Scientist: What surface does this binder cover on the sporulation protein YabP from Eubacteriales? Here are the sequences.

The target: MDTKKHTLSMIERKRLVITGVKEVFSFDEEEIELEIFEEGYMFLQGMDLHIVKMNVDTGELVVEGLISEIAYEEITTKKKSSVFGFFNK

The starting minibinder, 80 residues long: SEDVFELARKHGIRLSGYLIADGLEMYVRAEGVEFVVRIRLNGPNVDIEIEESPEMSPEVREIVERVVREYAEFLARRRQ

Predicted structure:
């Protein structure tokens, strides 16, 4: 049974443990875009970001690098500029 | 002992990716070359297509394949 409870645990802006991850939309060394169960979208900004662990049983994601920003955005029907923005009008 | 994503990082393997309509495109940089892996999800089934990959050491190839499989399983399980 996987958990939908979302937590963040960060050490020195270099290691971030995220739980409750529903979806990973994209990742590269500067930006990671996620969906979190019951919390909406989550965006990480930084440098040299990389996934170091991905636990399928728990929905846990561990990211290392230098994290500069962590942001949340609500899922709304009127905002279409995200992943699917250029396909949908 | 180590998670395969951490092992990949230690071997200089760099990864990026993004979701597509029916799966994931992953960009892998290893041993000085870059190639694309496509993972397609069809209900419980996972189809992995690797672009004709360049020559790489067997150890690195195994690590890449394990990382791809782990990510594919994560995506499939999250959508159940």
């Amino acid at each position: 049974m996987d958990t939908k409870k979302h937590t963040l645990s960060m050490i020195e802006r270099k290691r971030l443990v995220i739980t409750g991850v529903k979806e990973v939309f994209s990742f590269d060394e500067e930006e990671i875009e996620l969906e979190i169960f019951e919390e909406g979208y989550m965006f990480l900004q930084g440098m040299d970001l990389h996934i170091v662990k991905m636990n399928v049983d728990t929905g846990e994601l561990v990211v290392e690098g230098l994290i500069s920003e962590i942001a949340y955005e609500e899922i709304t029907t009127k905002k279409k500029s995200s992943v699917f923005g250029f396909f949908n009008k | 002992s180590e998670d395969v994503f951490e092992l990949a990082r230690k071997h200089g393997i760099r990864l990026s990716g993004y979701l597509i309509a029916d799966g994931l495109e992953m960009y892998v940089r290893a041993e000085g070359v870059e190639f694309v892996v496509r993972i397609r999800l069809n209900g419980p089934n996972v189809d992995i297509e690797i672009e004709e990959s360049p020559e790489m050491s067997p150890e690195v190839r195994e690590i890449v394949e394990r990382v791809v499989r782990e990510y594919a399983e994560f995506l499939a399980r999250r959508r159940q």

Colleague: It covers strands and adjoining loops around target V21 to E29 and D48 to E60, where nonpolar V24, F27, I51, V52, M54 and V56 lie among charged residues. The binder's first strand pairs with the backbone of target F25 and F27, and both its helices add side-chain contacts. All structures and binding outcomes here are computed predictions, with nothing measured experimentally.

Scientist: What does the mutation Y71R do to the starting design?

Colleague: Binder Y71, in the second helix, rests against target V24, F27 and M54. Computed binding stays about level. Arginine keeps the M54 contact and hydrogen-bonds to the V24 backbone, which may offset the loss of the ring. The start remains the running best.

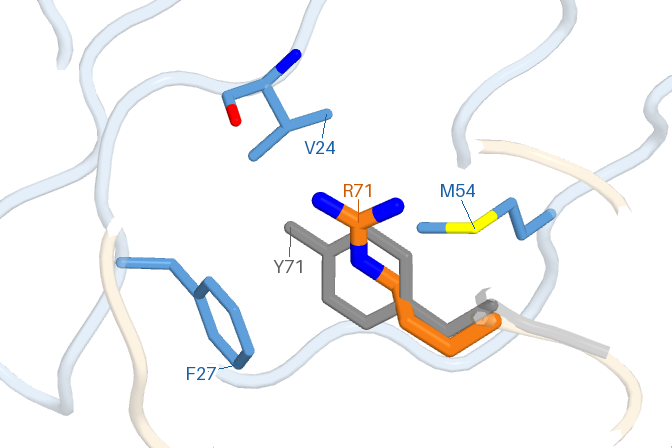
Y71R beside target V24, F27 and M54, with the old side chain gray, the new one orange and target residues blue. These views use one predicted model apiece and draw its polar contacts as dashes; the text follows the consensus of the predictions, so the two can differ.

Scientist: How about S16I, G17I, R78H and R79N together?

Colleague: In the binder's first strand, S16 touches target D28 and G17 shares a backbone hydrogen bond with target F27. In its second helix, R78 meets target K22 and R79 forms a salt bridge with target E23. Predicted affinity decreases sharply, and the binder has no reliable placement. Crowded strand pairing or a lost charge pair could be responsible.

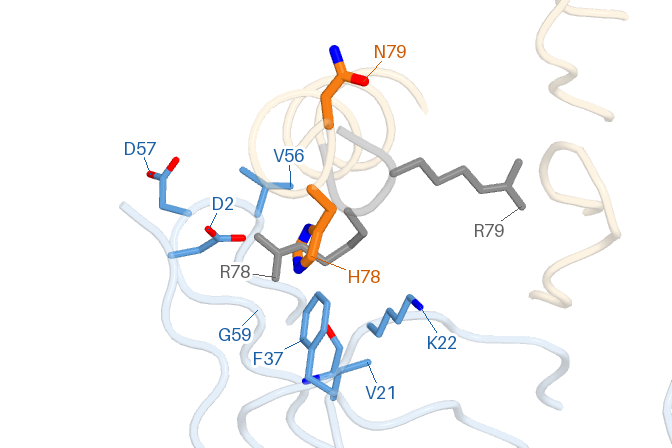
R78H and R79N, laid onto the earlier pose, near target V21, K22, F37, V56 and D57.

Scientist: And a variant with L15A, G17Q, L19V and E70F?

Colleague: Binder L15 and G17 contact target F27, while binder L19 touches target E23 and F25 and pairs with the F25 backbone. E70, in the second helix, grazes target M54 and V56. The calculation disfavors this variant and leaves its pose uncertain. Disturbing the pairing strand is a plausible cause, though no mutation is isolated.

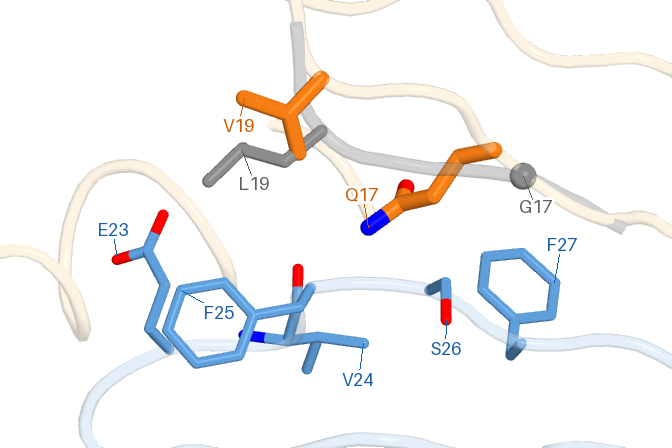
G17Q and L19V, superimposed on the earlier pose, beside target E23 through F27.

Scientist: What about E73I alone?

Colleague: Binder E73, in the second helix, only brushes target V56. Predicted affinity is essentially unchanged, so the mutation is set aside. Isoleucine also just brushes V56, suggesting it is too peripheral to bury much surface. Binder L15 loses target F27, and binder F74 loses target V21 and N55, at no evident cost.

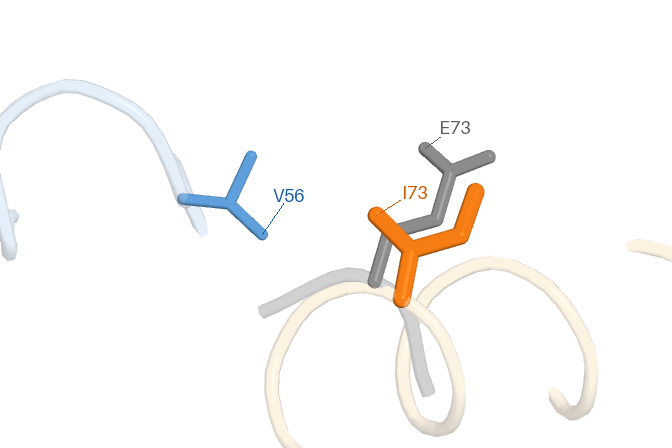
E73I next to target V56.

Scientist: What happens with Y18F?

Colleague: Binder Y18 lies against target S26 from the first strand. The calculation has no real preference. Phenylalanine makes the same contact, so the hydroxyl seems to contribute little. The running best keeps its tyrosine.

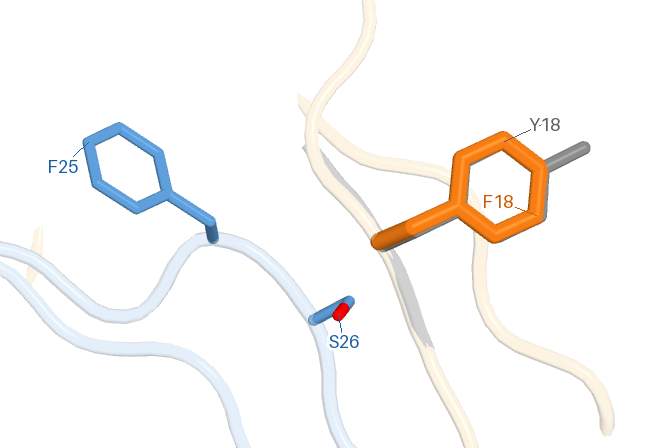
Y18F with target F25 and S26.

Scientist: And F5P, in the first helix?

Colleague: Binder F5 sits on target I51, V52 and M54. Computed binding holds roughly steady, and the start stays in place. Proline touches only V52, but binder M26 gains target F27 and binder Y71 gains target I51, while L15 loses target F27 and Y71 loses target V24. That rearrangement may compensate for the missing ring.

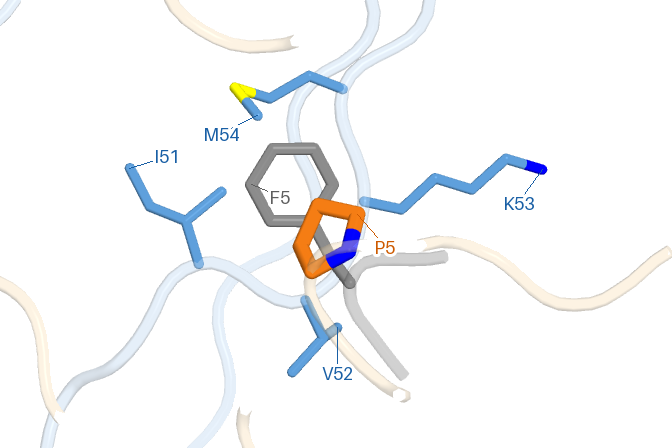
F5P beside target I51, V52, K53 and M54.

Scientist: What does F5K do at the same position?

Colleague: It replaces the same ring on target I51, V52 and M54. Computed binding goes down steeply, with no dependable pose. Since proline is tolerated, losing the ring is an unlikely explanation by itself. More probably, a positive charge suits this nonpolar patch poorly, especially next to target K53.

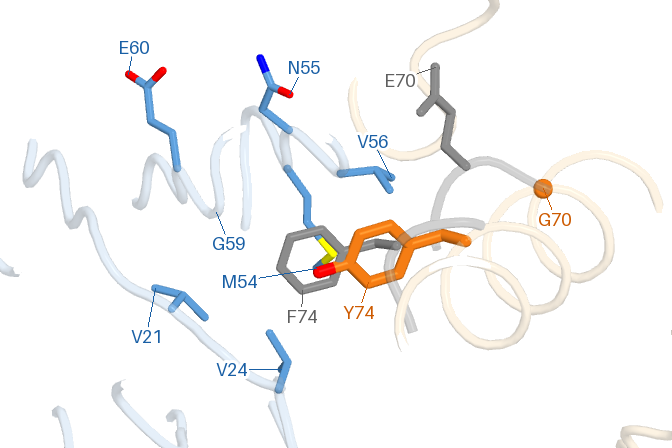
F74Y and E70G near target V21, V24, M54, N55 and V56.

Scientist: And L19F, M26K, E70G and F74Y?

Colleague: That variant comes just before F5K in the order of trials, and is also made from the start. Binder L19 contacts target E23 and F25, and M26, in the second strand, skims target F27. Binder E70 grazes target M54 and V56, while F74 nestles among target V21, M54, N55, V56 and G59. Predicted affinity decreases, and the placement is uncertain. Glycine may loosen the helix, or the added polar groups may be hard to bury, but the effects can't be separated.

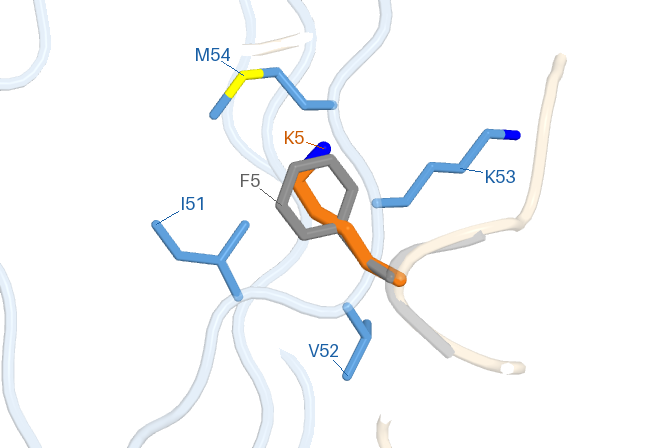
F5K beside target I51, V52, K53 and M54.

Scientist: What comes of L75I?

Colleague: Binder L75, in the second helix, scarcely reaches target E23. Predicted affinity increases greatly, and this variant becomes the running best. Isoleucine settles against target E23 and V24, and binder L19 also gains V24, although L15 loses target F27. Branching nearer the backbone probably puts nonpolar bulk where this target strand can meet it.

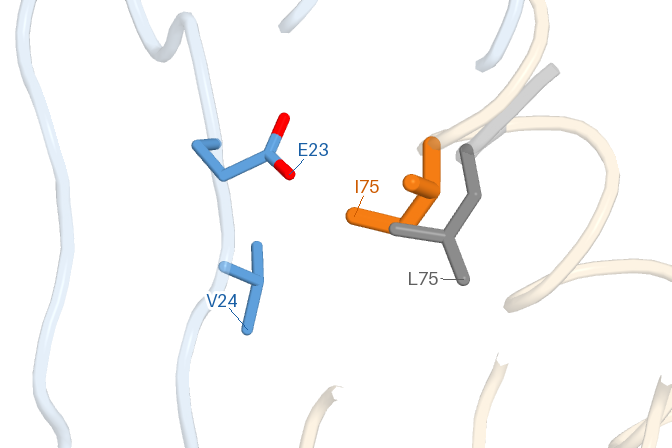
L75I with target E23 and V24.

Scientist: With I75 carried forward, what does R77Q do?

Colleague: Binder R77, in the same helix, leans on target V56 and forms a salt bridge with target D57. Computed binding goes down. Glutamine keeps the V56 contact but cannot supply the charge pair, which is the likely cost. A hydrogen bond that the running best makes from Y71 to the target V24 backbone also disappears.

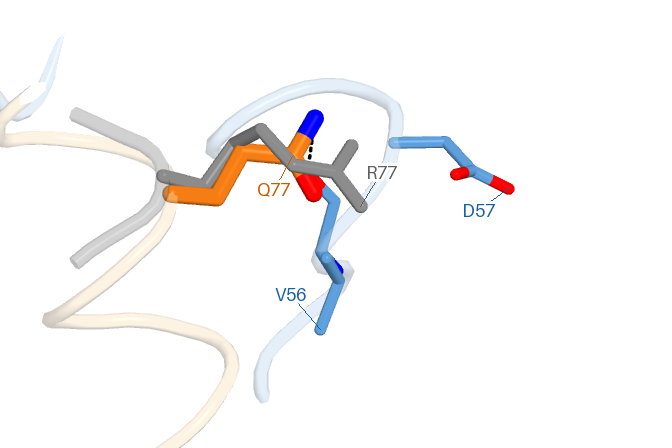
R77Q with target V56 and D57.

Scientist: And D3N?

Colleague: Binder D3, in the loop before the first helix, touches target V52 and K53. The mutation is disfavored by the calculation. Asparagine still meets K53 and hydrogen-bonds to the V52 backbone. Binder E6 gains target V52 and L15 regains target F27, while Y71 loses its hydrogen bond to target V24. The contacts don't clearly explain the result, though a negative charge near K53 may be useful.

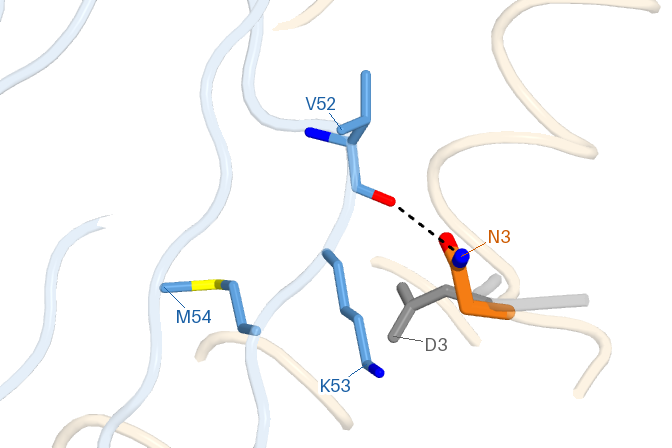
D3N near target V52, K53 and M54.

Scientist: How does the combination S16D, G17R, E73D and I75V fare?

Colleague: Binder S16 and G17 meet target D28 and F27 respectively. In the running best, E73 rests on target V56, and I75 on target E23 and V24. Computed binding goes far down, leaving no trustworthy pose. Aspartate might repel D28, arginine might crowd the paired strands, and valine offers less bulk than isoleucine, but none can be singled out.

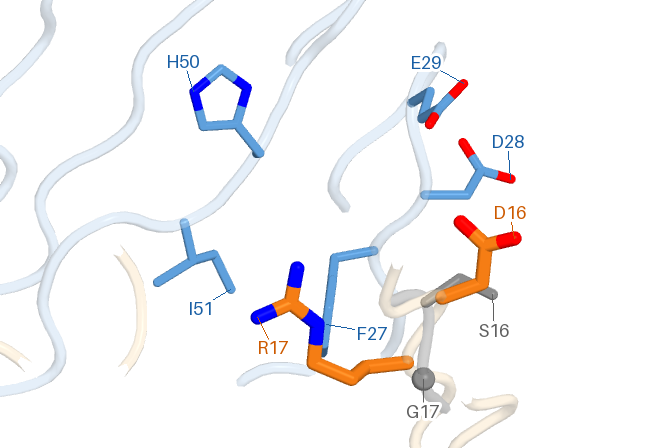
G17R and S16D, laid onto the earlier pose, near target F27, D28, E29, H50 and I51.

Scientist: What about R14M, L15F, L19W and F74M?

Colleague: On the binder's first strand, R14 forms salt bridges with target E29 and D48, L15 skims target F27, and L19 lies on target V24 and F25. Binder F74 contacts target V21, V24, M54, N55, V56 and G59. The calculation strongly disfavors this variant and cannot place it reliably. Lost charge pairs, a bulkier strand and the missing ring at position 74 are all candidate causes.

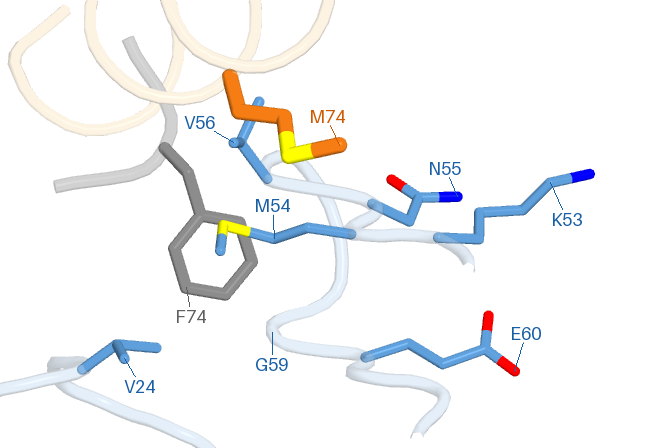
F74M amid target V24, M54, N55, V56 and G59.

Scientist: And I75P?

Colleague: Binder I75 sits against target E23 and V24. Predicted affinity decreases by a wide margin. Proline retains only E23, and binder F74 loses target G59, although binder E6 gains a backbone hydrogen bond with target V52. Like leucine, proline misses V24, which supports the importance of that contact. It may also distort the helix.

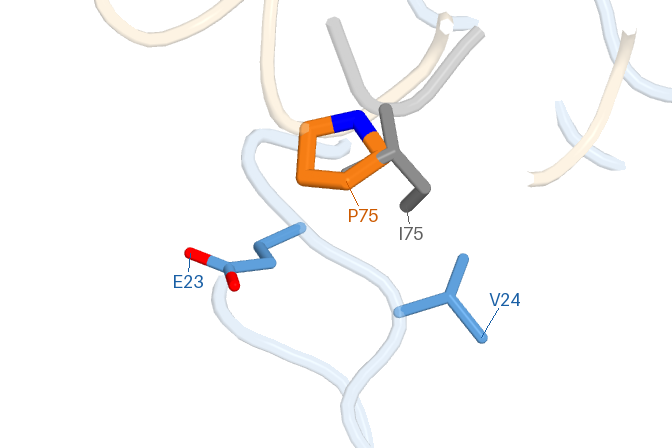
I75P with target E23 and V24.

Scientist: What does E70N do?

Colleague: Binder E70 makes only glancing contact with target M54 and V56. Computed binding goes up, so N70 joins I75 in the running best. Asparagine hydrogen-bonds to the M54 backbone, plausibly because its amide can donate a hydrogen bond where glutamate cannot. Binder D3 also gains a salt bridge with target K53, and E6 a contact with target V52, which may contribute.

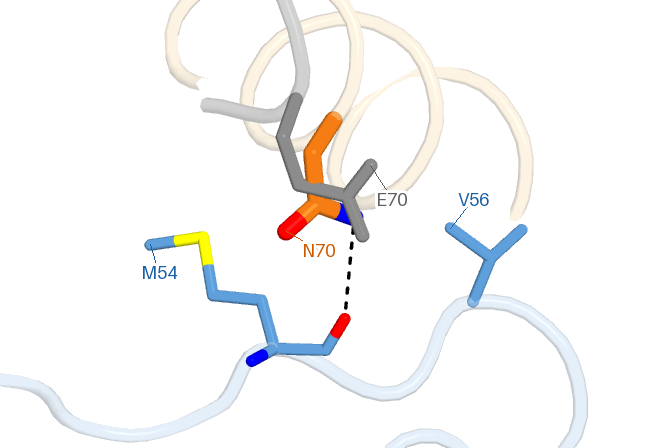
E70N beside target M54 and V56.

Scientist: On that background, what about Y71M?

Colleague: Here binder Y71 touches target V24 and M54 and hydrogen-bonds to the V24 backbone. Predicted affinity hardly moves, and tyrosine stays. Methionine lies against target F27 and M54. Binder F5 gains target K53, while D3 loses its salt bridge, L19 loses target V24 and I75 loses target E23. Taken with arginine, this suggests that various long side chains can serve if they reach M54.

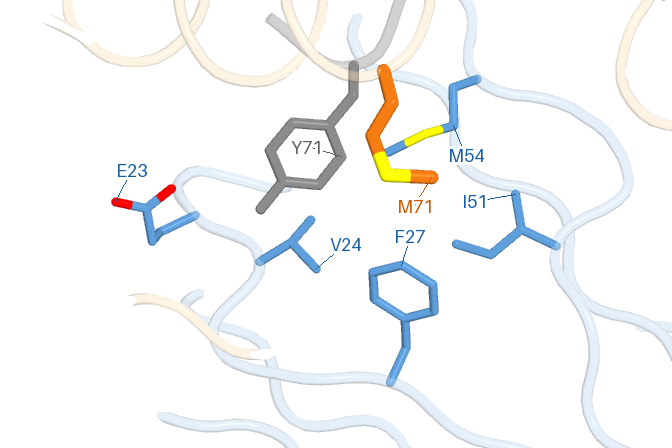
Y71M among target E23, V24, F27, I51 and M54.

Scientist: And I48V?

Colleague: Binder I48, in the fourth strand, has no consistent contact with the target. The calculation treats the two about equally, so isoleucine is retained. Valine makes no lasting contact either, which probably explains the indifference. The salt bridge from binder D3 to target K53 drops out without apparent penalty.

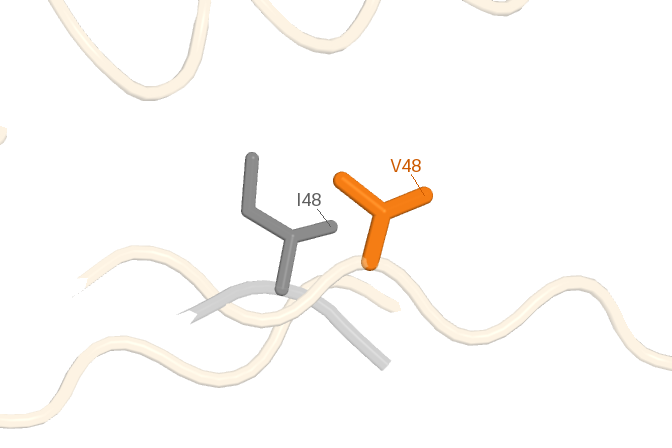
I48V, with no target residue close enough to be drawn.

Scientist: What happens with L24M, P58E, V64I and V68A?

Colleague: Binder L24 is in the second strand and the others are in the second helix, none in regular contact with the target. The variant is favored by the calculation and becomes the running best. The new residues don't engage the target either. However, binder D3 trades its salt bridge for a hydrogen bond to the target M54 backbone, and E6 gains a backbone hydrogen bond with target V52. Altered internal packing may adjust how the binder sits, but no single mutation can take the credit.

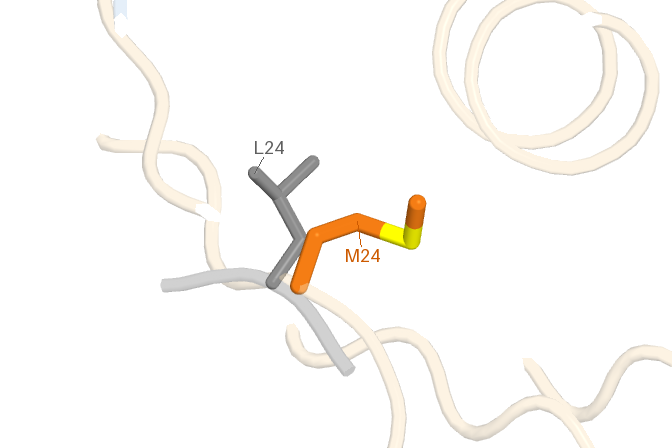
L24M, with no target residue near enough to show.

Scientist: Which design is best overall?

Colleague: That one, combining L24M, P58E, V64I, V68A, E70N and L75I. Its predicted binding is far better than the start's, and its interface is modelled with confidence.

Its sequence: SEDVFELARKHGIRLSGYLIADGMEMYVRAEGVEFVVRIRLNGPNVDIEIEESPEMSEEVREIIERVARNYAEFIARRRQ

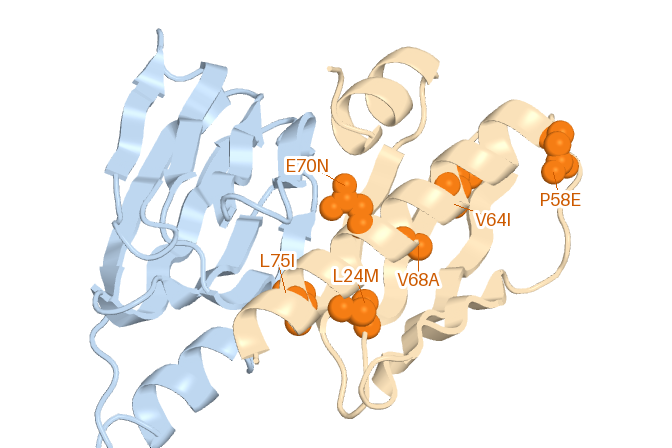
The whole final complex, with the target pale blue, the binder pale orange and side chains that differ from the start as orange spheres.

Scientist: So what does this target want from a binder?

Colleague: The predictions favor a strand that pairs with the backbone of target F25 and F27 through binder L19 and G17, alongside a helix covering target V24, M54 and V56. On that helix they favor isoleucine at 75 to reach V24, asparagine at 70 to bond with the M54 backbone, and arginine at 77 to pair with target D57. The ring of binder F74 makes broad contact, though it is never changed alone. Aspartate is preferred to asparagine at binder position 3, and binder R9, R14 and R79 pair with target D48, E29 and E23 respectively.

Binder positions 18, 71 and 73 show some latitude, and mutations away from the interface can help as a group. The predictions argue against lysine at 5, proline at 75 and removing the charge at 77. Every variant replacing binder G17, L19 or F74 is also disfavored, always in company with other mutations, so keeping those residues is the cautious choice.